The starting design is a 126-residue nanobody modelled against GrlR, a negative regulator of type III secretion, here from Alphaproteobacteria. Its three binding loops, CDR1 to CDR3, lie across the target's strands, while its framework meets a target loop.

Target sequence: MTIRNGLYHITVEMLDGVKGGNQGVMVVRDGTLRGGDSFFYAYGTYTCANGKWKGEVTNQEHSPTFGARPIWERKVVTIGFTGTYTDEGAETDGISLAGKQSIRFKSKLRLLVPD

Starting design: EVQLVESGGGLVQPGGSLRLSCAASGRTSDIHIMAWFRQAPGQEREFVAGIFWLQKKPLYADSVRGRFTNSRDNSKNTLYLQMNSLRAEDTAVYYCAAIAFEDDDYSGKSVIRFYWGQGTLVTVSS

Predicted structure:
Amino acid sequence: MTIRNGLYHITVEMLDGVKGGNQGVMVVRDGTLRGGDSFFYAYGTYTCANGKWKGEVTNQEHSPTFGARPIWERKVVTIGFTGTYTDEGAETDGISLAGKQSIRFKSKLRLLVPD
Amino acid sequence: EVQLVESGGGLVQPGGSLRLSCAASGRTSDIHIMAWFRQAPGQEREFVAGIFWLQKKPLYADSVRGRFTNSRDNSKNTLYLQMNSLRAEDTAVYYCAAIAFEDDDYSGKSVIRFYWGQGTLVTVSS
């Protein structure tokens, strides 16, 4: 069983001590990820098997954030992630790979439009 | 558990080169990322370079991009850092880190674990 190809809603919580997170969309397709939100676009890759997936996603600023949140002062952030998936969605735990202090991320994906 | 052993540090002149090695042993099948961090006296530990182990995708801190190259030995679970054009500000203890995505049998989910080496000193001075 593999993660279903399609368009997903994604909610991302950054565990940096600031409440709130980002919401956006993510296309999951055949080992690739493409998506974004109001400020960032995202691209990456994953592997999956048996309800578990892992990979990496790079987020780049496409619209100015003016550093409104500490991690956003970095215009490019790469996140390694691991998680689980079902026929309806997925969850991840992630960690940033850049800077002096790693930041943990959690996300939830909900399938909106299957391929 | 993952054990990491760094080697290759030493004293070098500005403009010189060193090659660091980090050998991983133990439960290495769960390693997703291998990385180098460094810590200068009085500074916080900072990311230098990393590599996604399966995808072989390297990442670099801006301060070392173009001068340092991460690579892996396919046969030995060993991460290398080739450091060229060294500068005085590169002086630090360099730590190898392994980031493993391990299954938690209790929850059935994967967890992220860091393993650290003991560090190897690099001194760049005239």

Residues are numbered sequentially along each chain, without an antibody scheme. CDR1 touches target Lys54, Gly55 and Leu97, CDR2 covers target Glu56, Thr78 and Leu97, and CDR3 reaches from target Lys52 across Thr82 to Ile95. All structures and outcomes here come from computation, not from experiment.

Problem: In CDR3, binder Phe101 rests on target Lys54, Gly80, Phe81 and Thr82, and binder Ser110 touches that same threonine. Does a mutant with methionine in place of Phe101 and threonine in place of Ser110 show enhanced predicted affinity?

Solution: No, predicted affinity is diminished, and the start remains the working design. The mutant cannot be placed reliably on the target. Losing the ring may matter, but the two swaps cannot be judged separately.

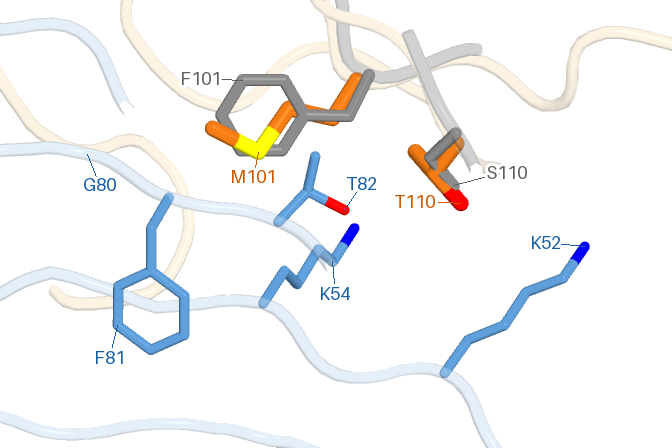
Methionine in place of Phe101 and threonine in place of Ser110, with old side chains gray, new ones orange, and target Lys52, Lys54, Gly80, Phe81 and Thr82 blue. These views use one predicted model apiece and draw its polar contacts as dashes; only those that persist from model to model count as bonds in the text.

Problem: Binder Gln55, in CDR2, only grazes target Thr45. How would you rate serine in place of Gln55?

Solution: It probably outperforms the start, and becomes the working design. Serine hydrogen-bonds to target Glu56, which may anchor the loop. Binder Lys57 trades its salt bridge with that glutamate for contact with target Thr78, and binder Ile99 takes over from Phe52 in touching target Leu97.

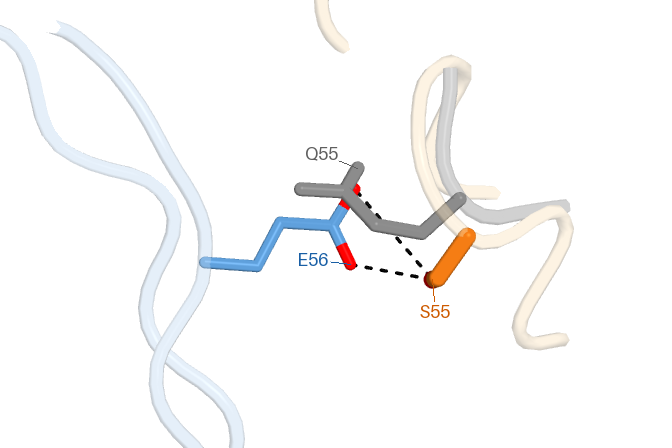
Serine in place of Gln55 beside target Glu56, with the old binder overlaid on the new pose.

Problem: Binder Phe52, also in CDR2, lies against target Glu56, Thr78, Ile79 and Gly80. What would you expect leucine in place of Phe52 to do to binding, if anything?

Solution: It is predicted to weaken it, so phenylalanine stays. Leucine reaches only target Glu56, and binder Lys57 leaves target Thr78. A broad, flat ring probably covers these strands better than a branched chain.

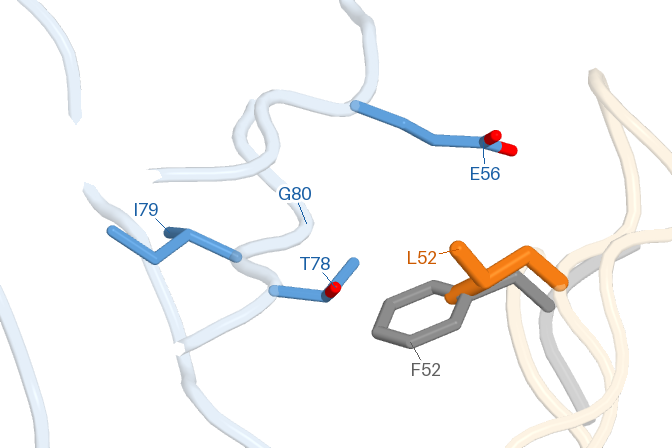
Leucine in place of Phe52, with target Glu56, Thr78, Ile79 and Gly80.

Problem: Binder Ala35, in CDR1, just brushes target Leu97. How does leucine in place of Ala35 alter recognition of the target?

Solution: Predicted recognition worsens sharply, and the swap is dropped. No dependable binding arrangement emerges. Leucine may be too bulky for this site, though there are no contacts to confirm it.

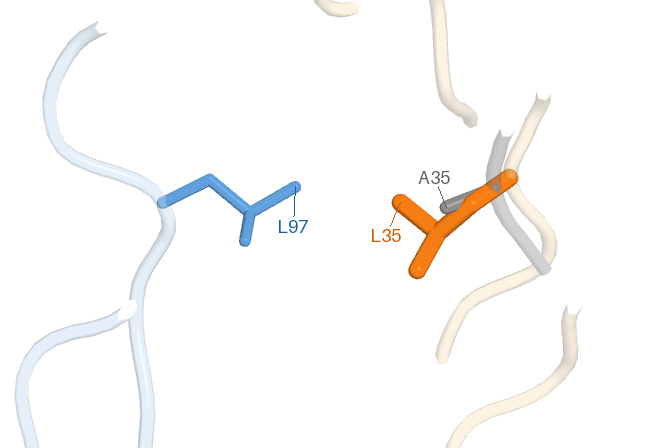
Leucine in place of Ala35, with target Leu97.

Problem: Binder Ser110 touches and hydrogen-bonds to target Thr82. Does tyrosine in place of Ser110 enhance predicted affinity?

Solution: Yes, predicted affinity is enhanced, and this becomes the working design. Tyrosine spreads over target Lys52, Trp53, Lys54 and Thr82, and the wider coverage plausibly outweighs the lost hydrogen bond. Elsewhere, binder Phe47 gains packing and a backbone hydrogen bond with target Lys100, and binder Leu59 meets target Leu97.

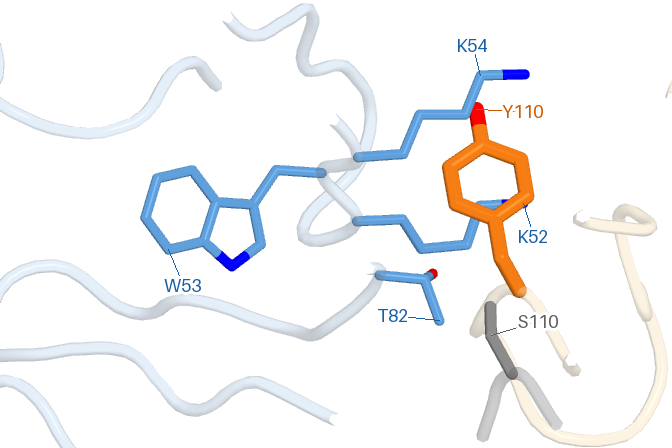
Tyrosine in place of Ser110, with target Lys52, Trp53, Lys54 and Thr82.

Problem: Binder Lys57, in CDR2, leans on target Thr78. How does a mutant with threonine in place of Lys57 compare with the working design?

Solution: It probably matches it, and lysine stays. Threonine scarcely reaches target Glu56 and Thr78, suggesting that the lysine's packing contributes little.

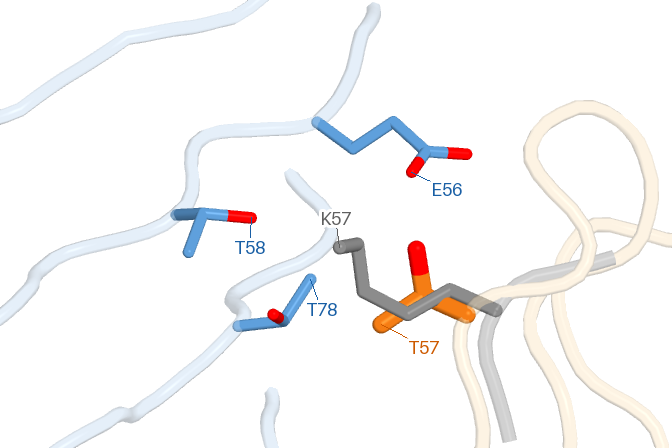
Threonine in place of Lys57, with target Glu56, Thr58 and Thr78.

Problem: Binder Phe52 now contacts target Glu56, Thr78 and Ile79. What should isoleucine in place of Phe52 do to binding?

Solution: It is predicted to weaken it greatly, and is discarded. Isoleucine keeps target Glu56 and Thr78 but misses Ile79, and binder Leu59 loses target Leu97. Being hydrophobic seems insufficient here without the ring's size and shape.

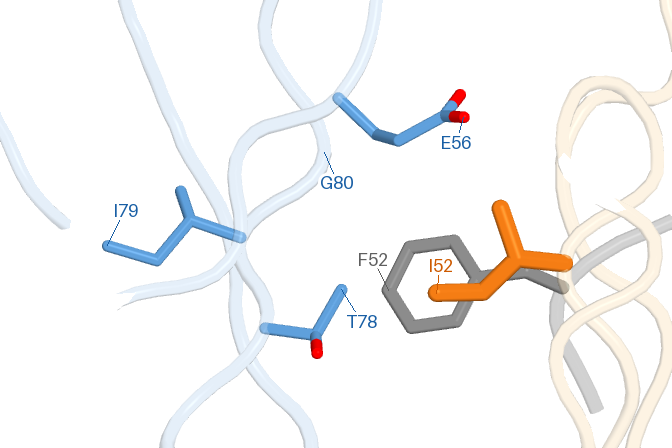
Isoleucine in place of Phe52, with target Glu56, Thr78, Ile79 and Gly80.

Problem: Binder Ser55 hydrogen-bonds to target Glu56. How does proline in place of Ser55 alter recognition?

Solution: Modelled recognition worsens, so serine stays. Proline touches the glutamate but has neither a hydroxyl nor a backbone NH to donate a hydrogen bond, a likely cause of the setback. Binder Phe47 also loses its hold on target Lys100.

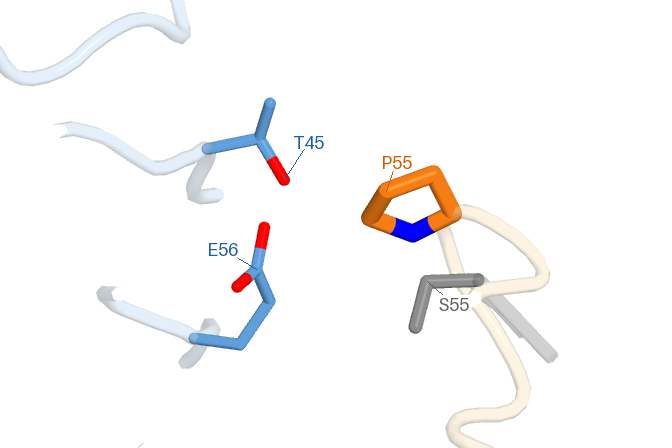
Proline in place of Ser55, with target Thr45 and Glu56.

Problem: Binder Gly108, in CDR3, makes only glancing contact with target Lys52 and Thr84. Does arginine in place of Gly108 enhance predicted affinity?

Solution: No, predicted affinity is comparable, and glycine stays. Arginine merely skims target Lys52, so its long, charged side chain apparently finds no useful partner.

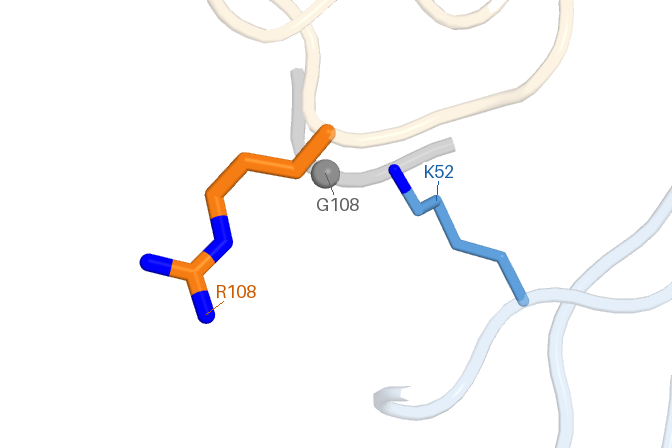
Arginine in place of Gly108, with target Lys52.

Problem: Binder Leu54, in CDR2, lightly touches target Glu56. How would you rate methionine in place of Leu54?

Solution: It probably outperforms the working design, and is carried forward. Methionine makes no consistent target contact in this mutant, although binder Glu46 gains one with target Lys100. The contacts do not clearly explain the improvement.

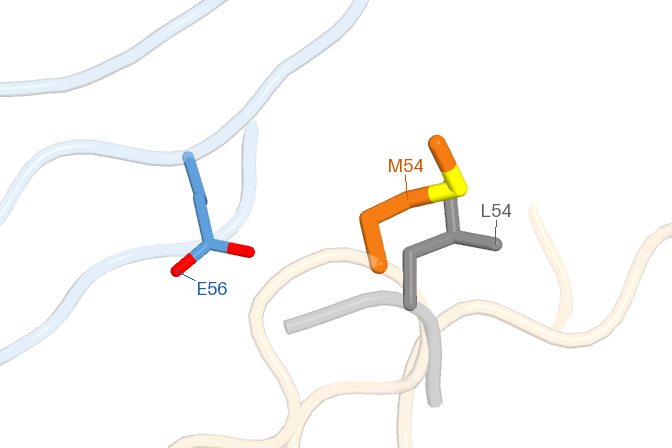
Methionine in place of Leu54, with target Glu56.

Problem: Binder Leu59, in CDR2, rests on target Leu97, and binder Tyr110 covers target Lys52, Trp53, Lys54 and Thr82. What would valine in place of Leu59, together with proline in place of Tyr110, do to binding?

Solution: The pair is predicted to strengthen it, and both swaps enter the working design. Valine hardly reaches target Leu97, while proline sits on target Lys52, Thr82, Gly83 and Thr84. Target Lys52 also gains packing from binder Asp103 and a backbone hydrogen bond with binder Gly108. Proline may stiffen CDR3 in a suitable shape, but neither swap can be credited alone.

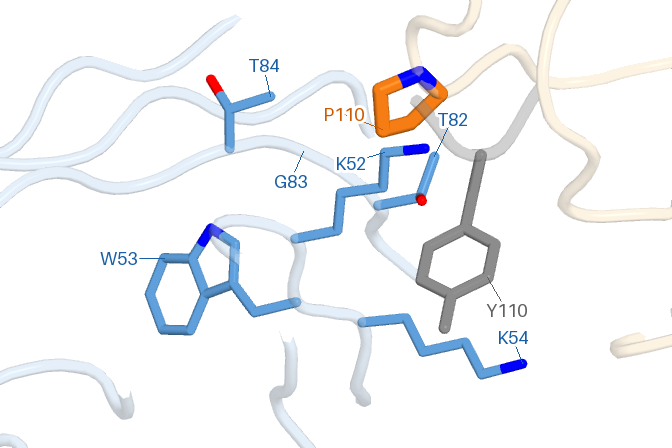
Proline in place of Tyr110, with target Lys52 to Lys54 and Thr82 to Thr84.

Problem: Binder Ser55 hydrogen-bonds to target Glu56, and binder Pro110 covers target Lys52 and Thr82 to Thr84. How do lysine in place of Ser55 and threonine in place of Pro110 alter recognition?

Solution: Predicted recognition becomes far worse, and neither is kept. Lysine only grazes target Thr45 and Glu56, forming no salt bridge, and threonine touches just target Thr82. The lost hydrogen bonding, the reduced packing or both could be responsible.

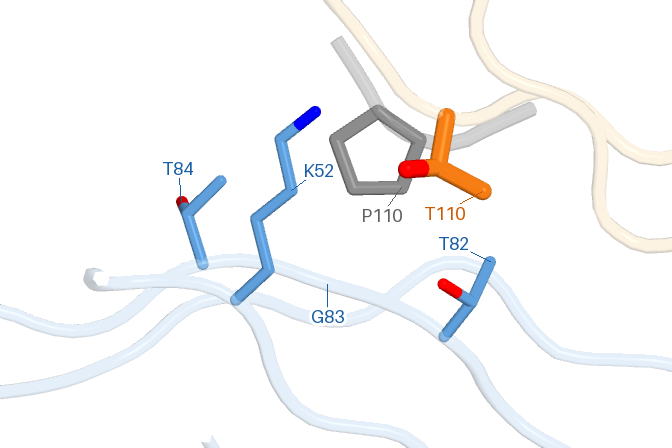
Threonine in place of Pro110, with target Lys52, Thr82, Gly83 and Thr84.

Problem: Binder Gly50, in CDR2, brushes target Leu97, and binder Phe114, in CDR3, lies on target Ile95. Do aspartate in place of Gly50 and valine in place of Phe114 enhance predicted affinity?

Solution: No, predicted affinity is comparable, and the working design stands. Aspartate skims target Leu97 and Ala98, and valine skims target Ile95 and Arg104. New contacts, from binder Phe47 to target Ala98 and binder Ile99 to target Leu97, may offset thinner coverage of target Ile95 and a lost backbone bond to target Lys100.

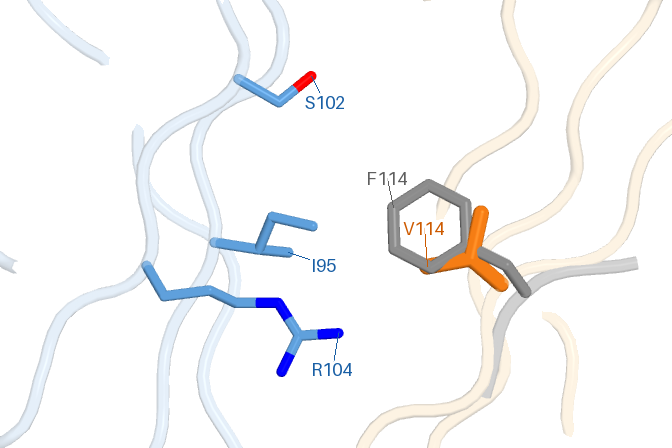
Valine in place of Phe114, with target Ile95, Ser102 and Arg104.

Problem: Binder Ser55 makes both side-chain and backbone hydrogen bonds with target Glu56. How does glutamine in place of Ser55, restoring the original residue, compare with the working design?

Solution: It probably matches it, and serine stays. Glutamine now touches target Glu56, keeps the backbone bond to it and hydrogen-bonds to target Thr58. It made none of these contacts at the start, which suggests that a swap's value depends on the surrounding design.

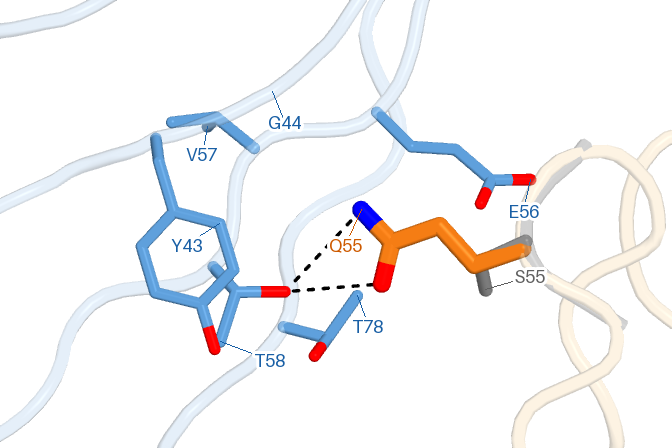
Glutamine in place of Ser55, with target Tyr43, Glu56, Thr58 and Thr78 among the residues drawn.

Problem: Binder His32, in CDR1, now has only faint contact with target Gly55. What would you expect aspartate in place of His32 to do to binding?

Solution: The prediction is essentially no change, so histidine stays. Aspartate sits against target Glu56, bringing like charges together. A new salt bridge between binder Asp30 and target Lys54 may compensate.

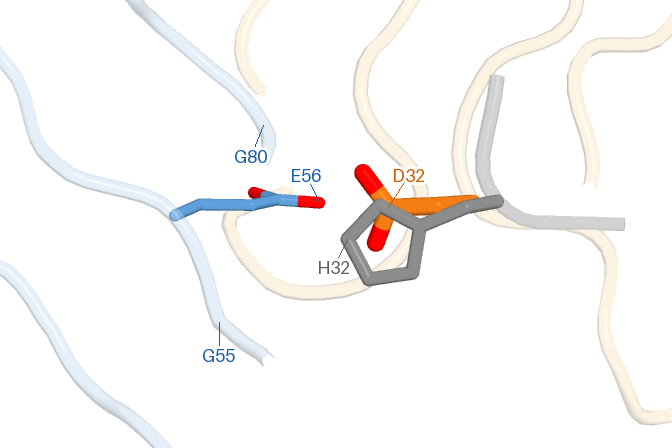
Aspartate in place of His32, with target Gly55, Glu56 and Gly80.

Problem: With binder His32 still grazing target Gly55, how does glutamine in place of His32 alter recognition?

Solution: Predicted recognition is about the same, and the swap is not adopted. Glutamine meets target Lys54, and binder Phe47 settles against target Lys100, but these additions apparently count for little.

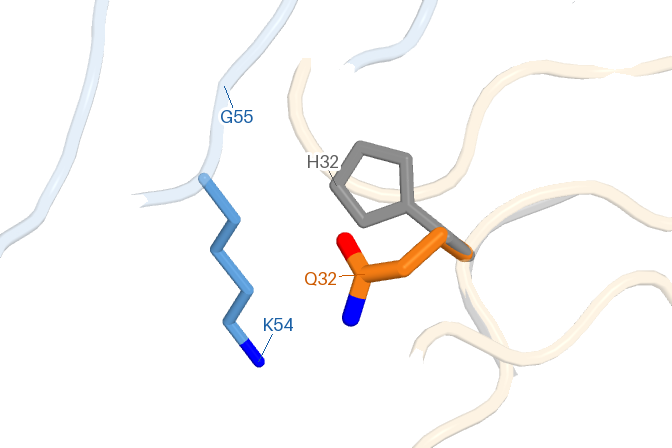
Glutamine in place of His32, with target Lys54 and Gly55.

Problem: Binder Phe52 rests on target Glu56 and Thr78. In the present working design, does leucine in place of Phe52 enhance predicted affinity?

Solution: No, predicted affinity is greatly diminished, and phenylalanine stays. Leucine touches the same residues, while binder Phe101 loses target Ile95. The ring may help seat neighbouring loops, but the contacts do not fully explain so large a drop.

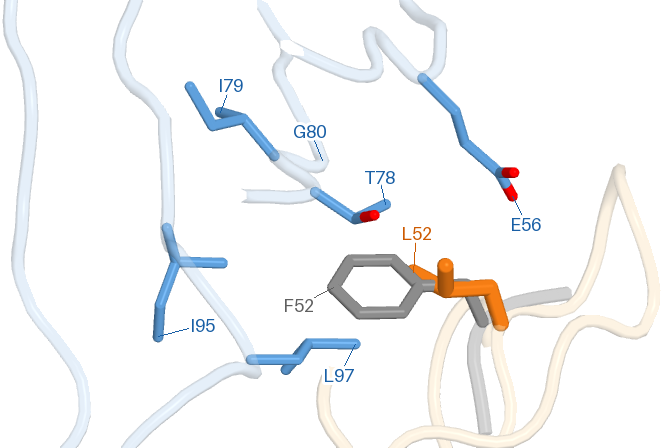
Leucine in place of Phe52, with target Glu56, Thr78 to Gly80, Ile95 and Leu97.

The best design overall carries methionine in place of Leu54, serine in place of Gln55, valine in place of Leu59 and proline in place of Ser110. It is predicted to bind far better than the start, and its interface is modelled with confidence.

Final design: EVQLVESGGGLVQPGGSLRLSCAASGRTSDIHIMAWFRQAPGQEREFVAGIFWMSKKPVYADSVRGRFTNSRDNSKNTLYLQMNSLRAEDTAVYYCAAIAFEDDDYSGKPVIRFYWGQGTLVTVSS

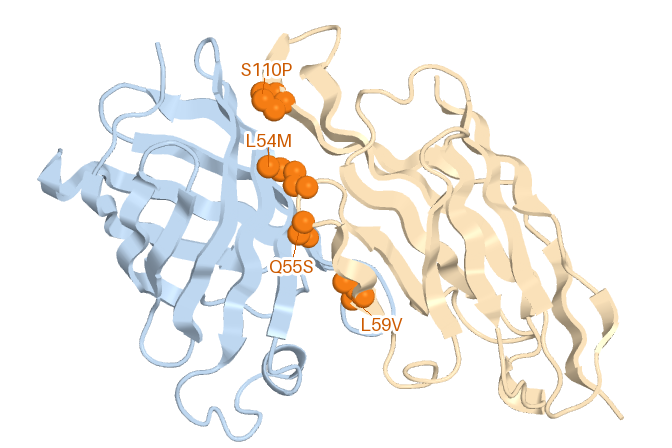
The whole final complex, with the target pale blue, the binder pale orange and side chains that differ from the start as orange spheres.

Against this target, the predictions favor a CDR2 that combines a flat ring with hydrogen bonding. Binder Phe52 covers target Glu56 and Thr78, while binder position 55 does best when it hydrogen-bonds to that glutamate, as serine does and glutamine can in the later design. Methionine is favored at binder position 54 and touches target Gly55 and Glu56 in the final model, though the reason for its benefit is uncertain.

In CDR3, they favor broad packing around target Lys52 and Thr82, supplied at binder position 110 by tyrosine or, better when paired with binder Val59, by proline. Binder Asp103 adds a salt bridge to that lysine. Hydrophobic side chains provide much of the remaining contact, with binder Phe101 and Ile112 spanning target Thr82 and Ile95, and binder Ile33 and Phe47 meeting target Leu97.

Binder positions 32, 57 and 108 tolerate the swaps tried, as do 50 and 114 together, without predicted gain. The predictions argue against leucine or isoleucine at binder position 52, leucine at 35 and proline at 55, and against pairing threonine at 110 with either methionine at 101 or lysine at 55.